# Substitutions in an antibody Fv against a DUF721 protein

The target is a DUF721 domain-containing protein from Candidatus Curtissbacteria.

Target sequence: MFTRIGSILKTTPGGRRNSGSFLALQVRQAAKGILDKILNDYPEDFAKKVKVKTFKGGVLTVVAPQLMSAELHMRSSGLKKDINKVLGNKLVNGIRFKSS

Starting Fv, numbered sequentially along each chain: VH: QVQLVQSGAEVKKPGSSVKVSCKASGYTFTSRFINWVRQAPGQGLEWMGEINPKNGNTYYNEKFKAKATITADKSTSTAYMELSSLRSEDTAVYYCARMVNLNFDAKSYWGQGTTVTVSS VL: DIQMTQSPSSLSASVGDRVTITCRASQDVNKLLNWYQQKPGKAPKLLIYYANKLQSGVPSRFSGSGSGTDFTFTISSLQPEDIATYFCQQSGYIEPTFGGGTKVEIK

Structure prediction before any mutation:
Amino acid sequence: MFTRIGSILKTTPGGRRNSGSFLALQVRQAAKGILDKILNDYPEDFAKKVKVKTFKGGVLTVVAPQLMSAELHMRSSGLKKDINKVLGNKLVNGIRFKSS
Amino acid sequence: QVQLVQSGAEVKKPGSSVKVSCKASGYTFTSRFINWVRQAPGQGLEWMGEINPKNGNTYYNEKFKAKATITADKSTSTAYMELSSLRSEDTAVYYCARMVNLNFDAKSYWGQGTTVTVSS
Amino acid sequence: DIQMTQSPSSLSASVGDRVTITCRASQDVNKLLNWYQQKPGKAPKLLIYYANKLQSGVPSRFSGSGSGTDFTFTISSLQPEDIATYFCQQSGYIEPTFGGGTKVEIK
């Protein structure tokens, strides 16, 4: 389904410490791909202001203008489920929206 | 006014293919996704997939991923869906549509539908 | 995948009757739920979006309510031109899914 998003990065050399960092990148990449689809309904000037900032402790942080944050919040359970489906695991436990 | 105008009805033999067109007018073609939805006789609606005409990226319902190929031509503002290896179960009306996803631009536009009949 | 369970599958009512159709989502969709009318041989027409907002040009006898997983569509006074099949559709997830439809007929 999402063959052009959610690509898995290869394990970096050294392995151990990079597992957490690599996982965060995979989660953020999957999130960006799904947000790109959702945000295509917005004018490009609005959509490009939405950023996937961090993934830490099972919580994904997304930064967006205040009105867009409210709209995205209404989709937070759907967004969480879609990201976890692309990843094949329940890695995202929450999504935090911050105003830019 | 926004319009989506589809190609005419098709009668096909099993094993053949068909390419349905959806010509958009009245808006900037590249600004919105085009969705494809099927409706088998007497049945409900099934979302098949969509395309972002700006960059050609597609998303498919897994059920239809091997059956359908969705494309778009920016120069003619036309989206296409090709159905391959047709079987009698592919007999349906196929719609292209702009669908409402958010509260921001709450307008929906559907093509008139293209009936594809596959004789067994 | 989000399954939409629509009830009833068909109904018959008299002109002037109140008609109620329900739709249940298998997961929370918040208020991201649409209602369509489809007349024979025609494409679906959006009537209600965001659970309860009436699309421009749609008669006020049509209304919607609900949030989360349980939604209701109401025709307050059925008219002859309302003979159609009605569908719910969720937009709370990246793949839209539709209810099975409710065929509404006049007795």

All complexes described here are computed models, and the binding outcomes drawn from them are predictions, not measurements.

## 1. Light-chain Y50H/Y93R

The first mutant modeled is light-chain Y50H/Y93R, and it appears to enhance binding. Light-chain R93 keeps the tyrosine's packing against target G78 and K81 and adds a salt bridge to D82, while H50 gives up contact with target M74. The new charge pair may outweigh the loss of another, between light-chain E95 and target K85. This mutant becomes the parent.

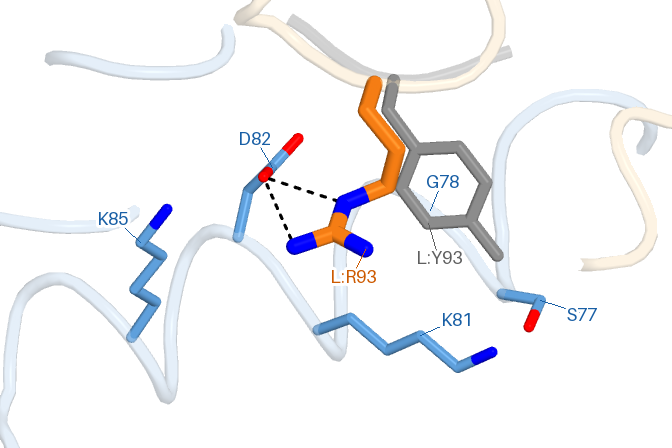
Light-chain Y93R near target G78, K81 and D82, with the old side chain gray, the new one orange and target residues blue. In every panel, a dashed line is a polar contact in that particular model; only those that persist from model to model count as bonds in the text.

## 2. Heavy-chain N101H, light-chain R93W

Heavy-chain N101H with light-chain R93W is predicted to make the Fv bind far worse. In the parent, the heavy-chain N101 backbone hydrogen-bonds to target D41 and R75, and light-chain R93 pairs with target D82. The mutant cannot be placed reliably, so contacts cannot show whether either ring is responsible.

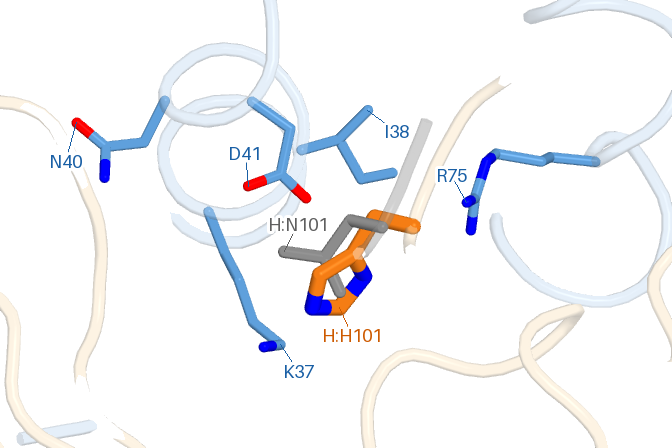
Heavy-chain N101H among target K37, I38, D41 and R75.

## 3. Light-chain L32D/R93T

Under light-chain L32D/R93T, predicted affinity moves sharply downward. Light-chain D32 trades packing against target M74 and R75 for a salt bridge to R75. The short T93 still touches target D82 but loses the salt bridge and no longer reaches G78 or K81. The new charge pairing apparently cannot repay these losses.

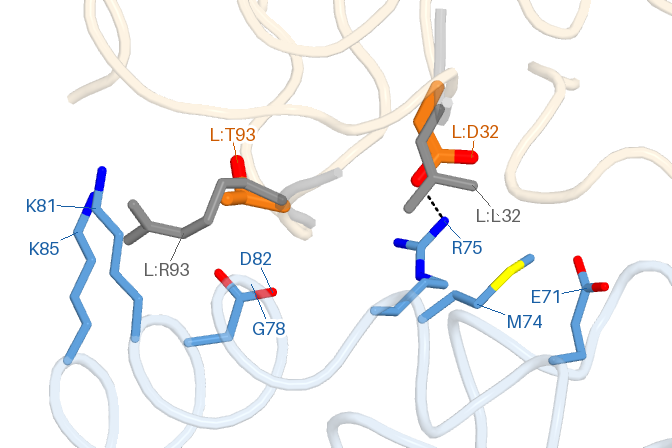
Light-chain L32D/R93T with target M74, R75, G78, K81 and D82.

## 4. Light-chain N30F/H50N

Computed affinity following light-chain N30F/H50N turns out lower. Light-chain N30 rests against target M74, whereas the larger F30 only grazes it. Light-chain N50 loses the histidine's marginal contact with target E71 and R75. An aromatic ring can pack well against methionine, but this one seems poorly placed to do so.

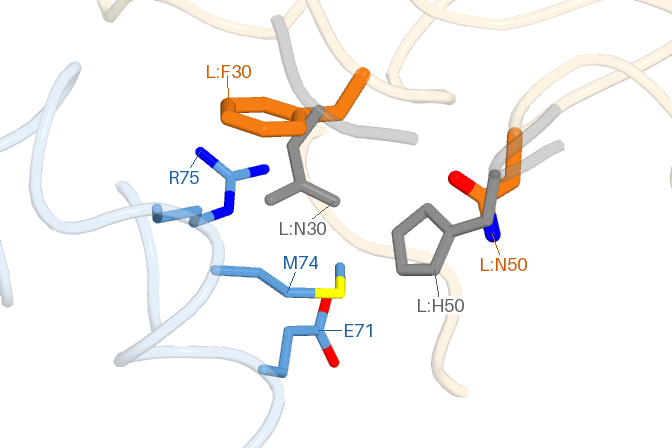
Light-chain N30F/H50N beside target E71, M74 and R75.

## 5. Light-chain L32R/I94D

Modeled next is light-chain L32R/I94D, which appears to impair binding severely. In the parent, light-chain L32 lies against target M74 and R75, and I94 against target I34, K37 and D82. No dependable complex emerges, but repulsion is plausible: arginine would approach target R75, and aspartate would approach D82.

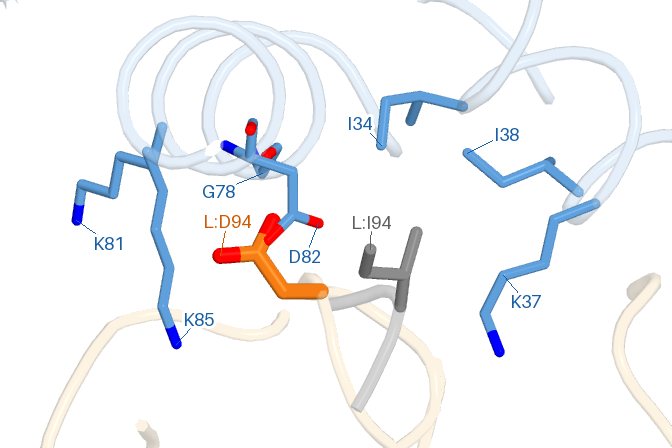
Light-chain I94D, overlaid on the parent's pose, near target I34, K37 and D82.

## 6. Heavy-chain K54H, light-chain L32I

Heavy-chain K54H with light-chain L32I is expected to make the Fv bind worse. Histidine, shorter than lysine and mostly neutral, loses the salt bridge to target E44. Isoleucine branches nearer the backbone than leucine and keeps target R75 but not M74. Light-chain R93 also comes close to the like-charged target K81. Any of these changes could contribute.

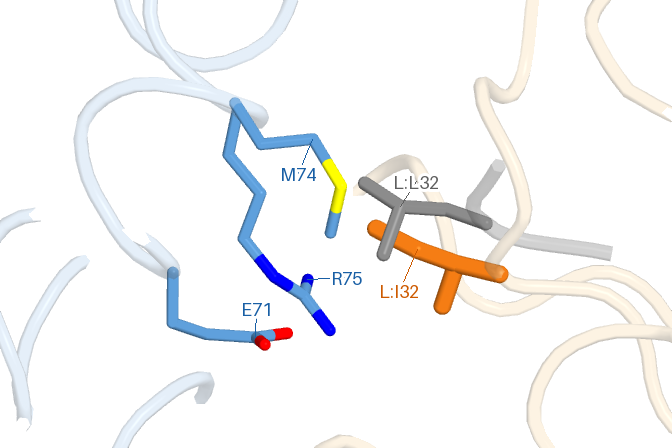
Light-chain L32I beside target E71, M74 and R75.

## 7. Heavy-chain Y59F, light-chain R93K

Under heavy-chain Y59F and light-chain R93K, modeled affinity falls steeply. Heavy-chain position 59 only brushes target G33 with either ring. Light-chain K93 stays against target G78 and D82 but loses the D82 salt bridge and the K81 packing, and light-chain D1 no longer pairs with target K85. Conserving charge does not conserve contacts here, although the missing tyrosine hydroxyl may also matter.

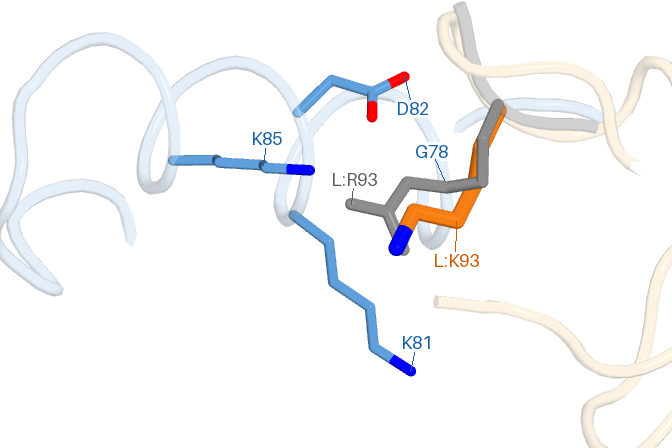
Light-chain R93K with target G78, K81, D82 and K85.

## 8. Heavy-chain L102K/N103F

Predicted affinity following heavy-chain L102K/N103F turns out essentially unchanged. In CDR-H3, L102 contacts target I38, L39, Y42, E71 and R75, whereas K102 engages only D41 and Y42. Heavy-chain F103 settles against target E71 and M74, where asparagine had scarcely reached E71. The gain may offset the loss, and the parent is retained.

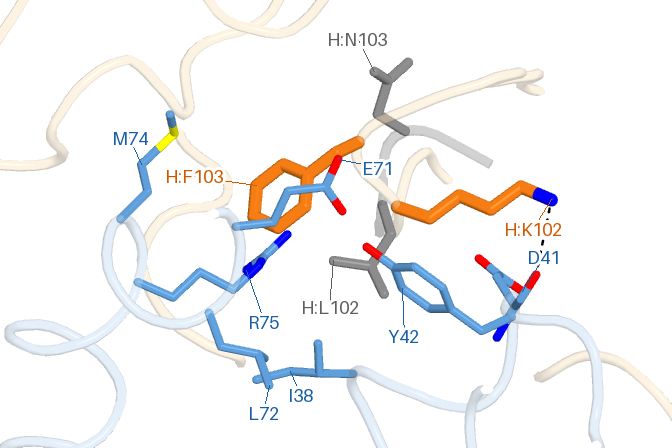
Heavy-chain L102K/N103F among target I38, D41, Y42, E71 and M74.

## 9. Light-chain K31R/L32W

When light-chain K31R/L32W is modeled, binding appears largely unaffected. Light-chain R31 loses only a faint contact with target M74, and W32 covers target M74 and R75 as leucine does. Position 32 therefore seems to accept a larger hydrophobic side chain that preserves this packing. Neither substitution is carried forward.

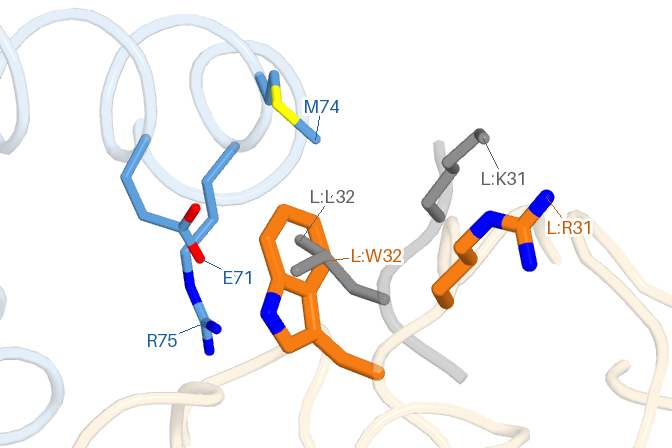
Light-chain K31R/L32W beside target E71, M74 and R75.

## 10. Heavy-chain L102H, light-chain I94Y

Heavy-chain L102H with light-chain I94Y makes predicted binding far worse. Both replace aliphatic side chains, the leucine lying against target I38, L39 and Y42 and the isoleucine against I34, K37 and D82. Bulkier, more polar rings may fit these sites poorly, but the mutant's placement is too uncertain to confirm this.

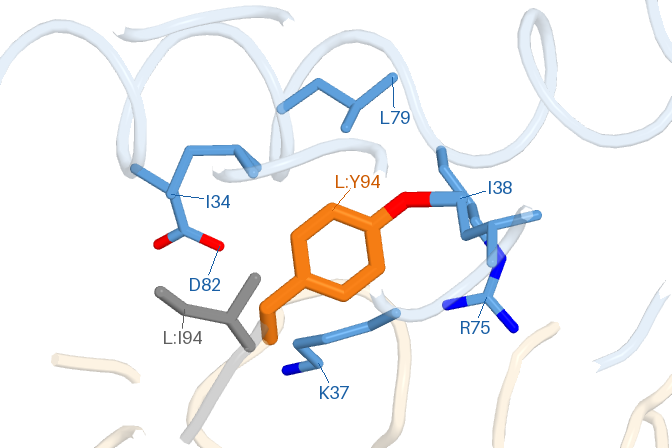
Light-chain I94Y near target I34, K37, I38 and D82.

## 11. Heavy-chain F33Q, light-chain S91Q

Under heavy-chain F33Q and light-chain S91Q, computed affinity hardly moves. Heavy-chain Q33 exchanges packing against target K37 and N40 for hydrogen bonds to N40 and D41. Heavy-chain R32 gains a salt bridge to target D41 as E50 loses its own to K37, so the effects may cancel. Light-chain position 91 still bonds to target R75 through its backbone. The parent is kept.

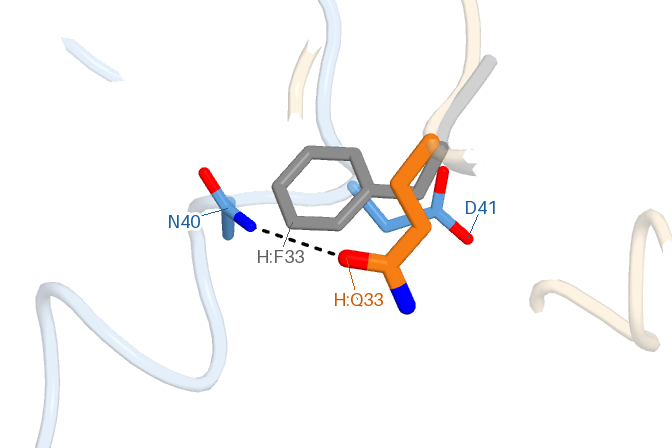
Heavy-chain F33Q beside target N40 and D41, with the parent overlaid on the mutant's pose.

## 12. Light-chain S91G/I94L

Modeled affinity following light-chain S91G/I94L turns out lower. Both positions keep their backbone hydrogen bonds, to target R75 and D82 respectively. Light-chain L94 still meets target K37 and D82 but loses I34. That loss may carry a cost, or glycine may loosen CDR-L3; this mutant does not separate the two.

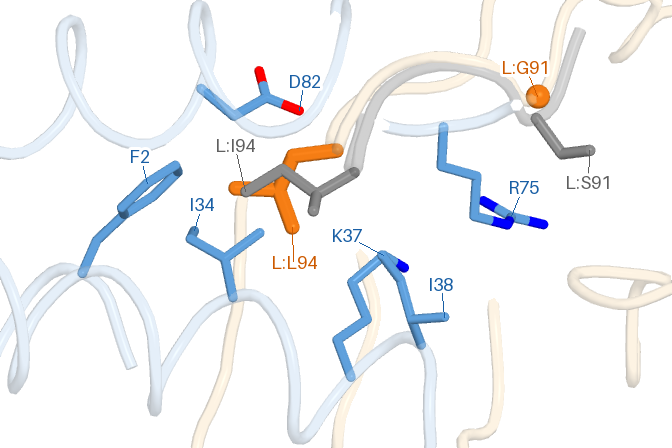
Light-chain S91G/I94L with target I34, K37, R75 and D82.

## 13. Heavy-chain Y59N, light-chain I94H

The model here combines heavy-chain Y59N with light-chain I94H, and binding appears greatly impaired. No reliable binding arrangement is found. In the parent, heavy-chain Y59 merely skims target G33, while light-chain I94 nestles against target I34, K37 and D82. The histidine is thus the likelier cause, though it is not tested alone.

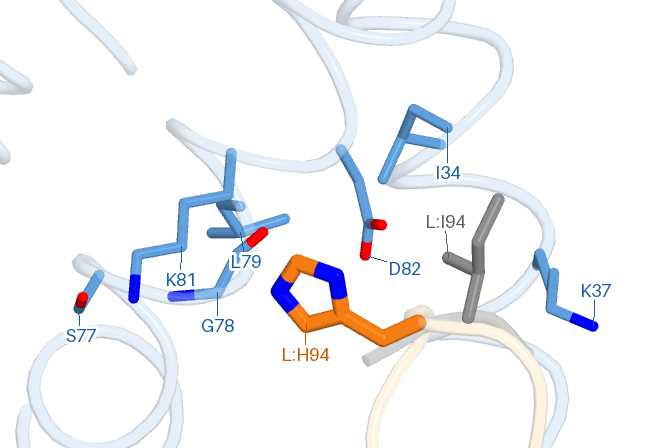
Light-chain I94H, overlaid on the parent's pose, near target I34, K37 and D82.

## 14. Heavy-chain F104Y, light-chain R93Y

Heavy-chain F104Y with light-chain R93Y is predicted to make the Fv bind better. Heavy-chain Y104 shifts from target Y42 and P43 to E71. The restored light-chain Y93 keeps target G78 and K81 without the D82 salt bridge, which is evidently dispensable here. New backbone hydrogen bonds link heavy-chain N103 to target D41 and light-chain G92 to target R75, suggesting that both CDR3 loops sit more snugly. This mutant becomes the parent.

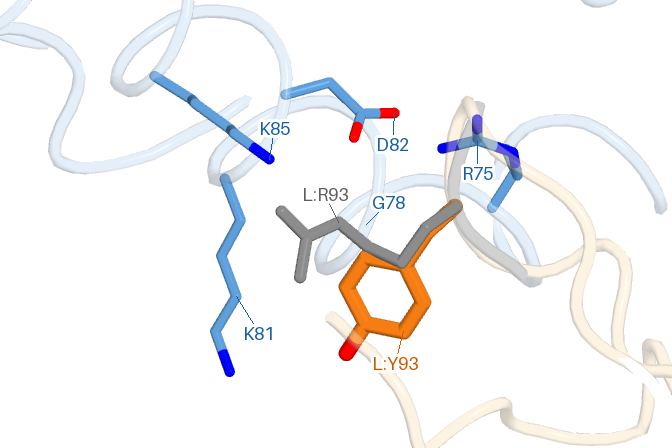
Light-chain R93Y with target R75, G78, K81 and D82.

## 15. Light-chain L32I/I94P

Under light-chain L32I/I94P, expected affinity drops far below the new parent's. The complex cannot be modeled with confidence. Light-chain I94 makes backbone hydrogen bonds to target K37 and D82, which proline, rigid and lacking an amide hydrogen, could disrupt. L32I may also cost packing against target M74, as in mutant 6.

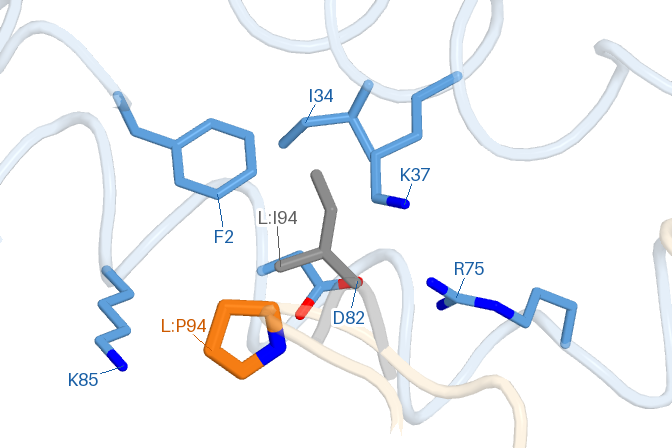
Light-chain I94P, overlaid on the parent's pose, near target I34, K37 and D82.

## 16. Heavy-chain T58W, light-chain I94K

Predicted affinity following heavy-chain T58W and light-chain I94K turns out far lower. Heavy-chain T58 has no consistent target contact, whereas lysine at light-chain position 94 would bring positive charge beside target I34 and K37. Nearby D82 apparently offers no rescue. Without a trustworthy complex, however, disruption by the tryptophan cannot be excluded.

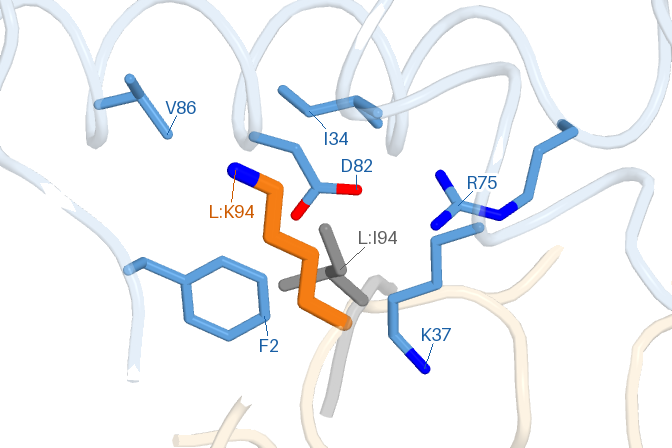
Light-chain I94K, overlaid on the parent's pose, near target I34, K37 and D82.

## 17. Heavy-chain R32K, light-chain I94L

Modeled in this case is heavy-chain R32K with light-chain I94L, which appears to enhance binding. Heavy-chain K32 exchanges packing against target D41 for a hydrogen bond to the N40 backbone. Heavy-chain S31 also bonds to target N40, and Y59 to the target backbone at G33 and I34. Light-chain L94 keeps target K37 and D82 but loses I34 and its backbone bond to K37. Given mutant 12, leucine's value seems to depend on context, and the added hydrogen bonds may explain the gain. Both substitutions are kept.

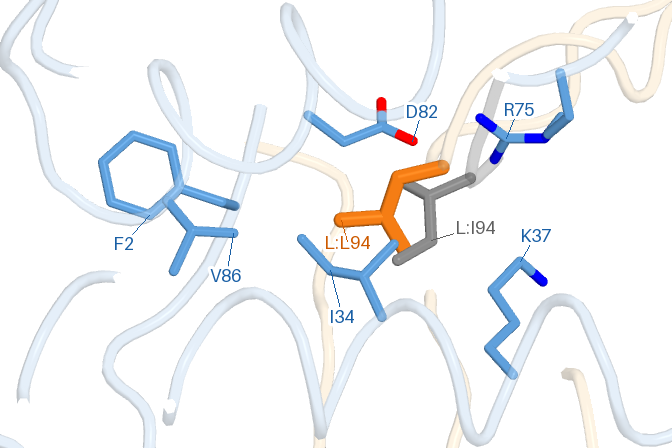
Light-chain I94L near target I34, K37, D82 and V86.

## Final design and target preferences

Mutant 17 is the best design overall and is predicted to bind far better than the starting Fv, with a confidently modeled interface. It carries heavy-chain R32K/F104Y and light-chain Y50H/I94L.

Final Fv: VH: QVQLVQSGAEVKKPGSSVKVSCKASGYTFTSKFINWVRQAPGQGLEWMGEINPKNGNTYYNEKFKAKATITADKSTSTAYMELSSLRSEDTAVYYCARMVNLNYDAKSYWGQGTTVTVSS VL: DIQMTQSPSSLSASVGDRVTITCRASQDVNKLLNWYQQKPGKAPKLLIYHANKLQSGVPSRFSGSGSGTDFTFTISSLQPEDIATYFCQQSGYLEPTFGGGTKVEIK

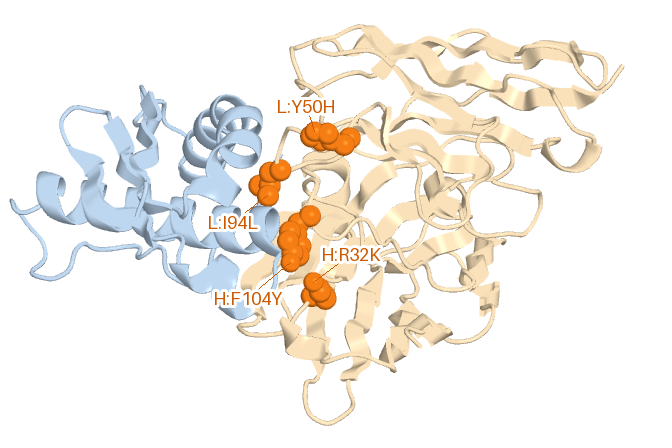
The final complex, with the target pale blue, the Fv pale orange and side chains that differ from the start as orange spheres.

Because substitutions come in pairs, preferences at single positions remain inferences. On the light chain, the predictions favor isoleucine or leucine at position 94, against target K37 and D82, with a backbone free to bond to D82. Position 93 suits tyrosine or arginine, both of which span target G78 and K81. Position 32 suits leucine against target R75 and tolerates tryptophan. H50 meets target M74, while D1 and E95 pair with target K85.

On the heavy chain, the favored design places L102 against target I38 and Y42, Y104 against D41, Y42 and P43, and F33 against D36, K37 and N40, although positions 33 and 102 can accept some polar replacements. Heavy-chain K32, Y59 and N101 supply hydrogen bonds, and E50 and K54 pair with target K37 and E44, respectively.

The predictions disfavor charged residues, aromatic rings or proline at light-chain position 94, charge or isoleucine at light-chain 32, and tryptophan, threonine or lysine at light-chain 93. Overall, they favor keeping the aliphatic packing and adding hydrogen bonds around it over trading that packing for a salt bridge.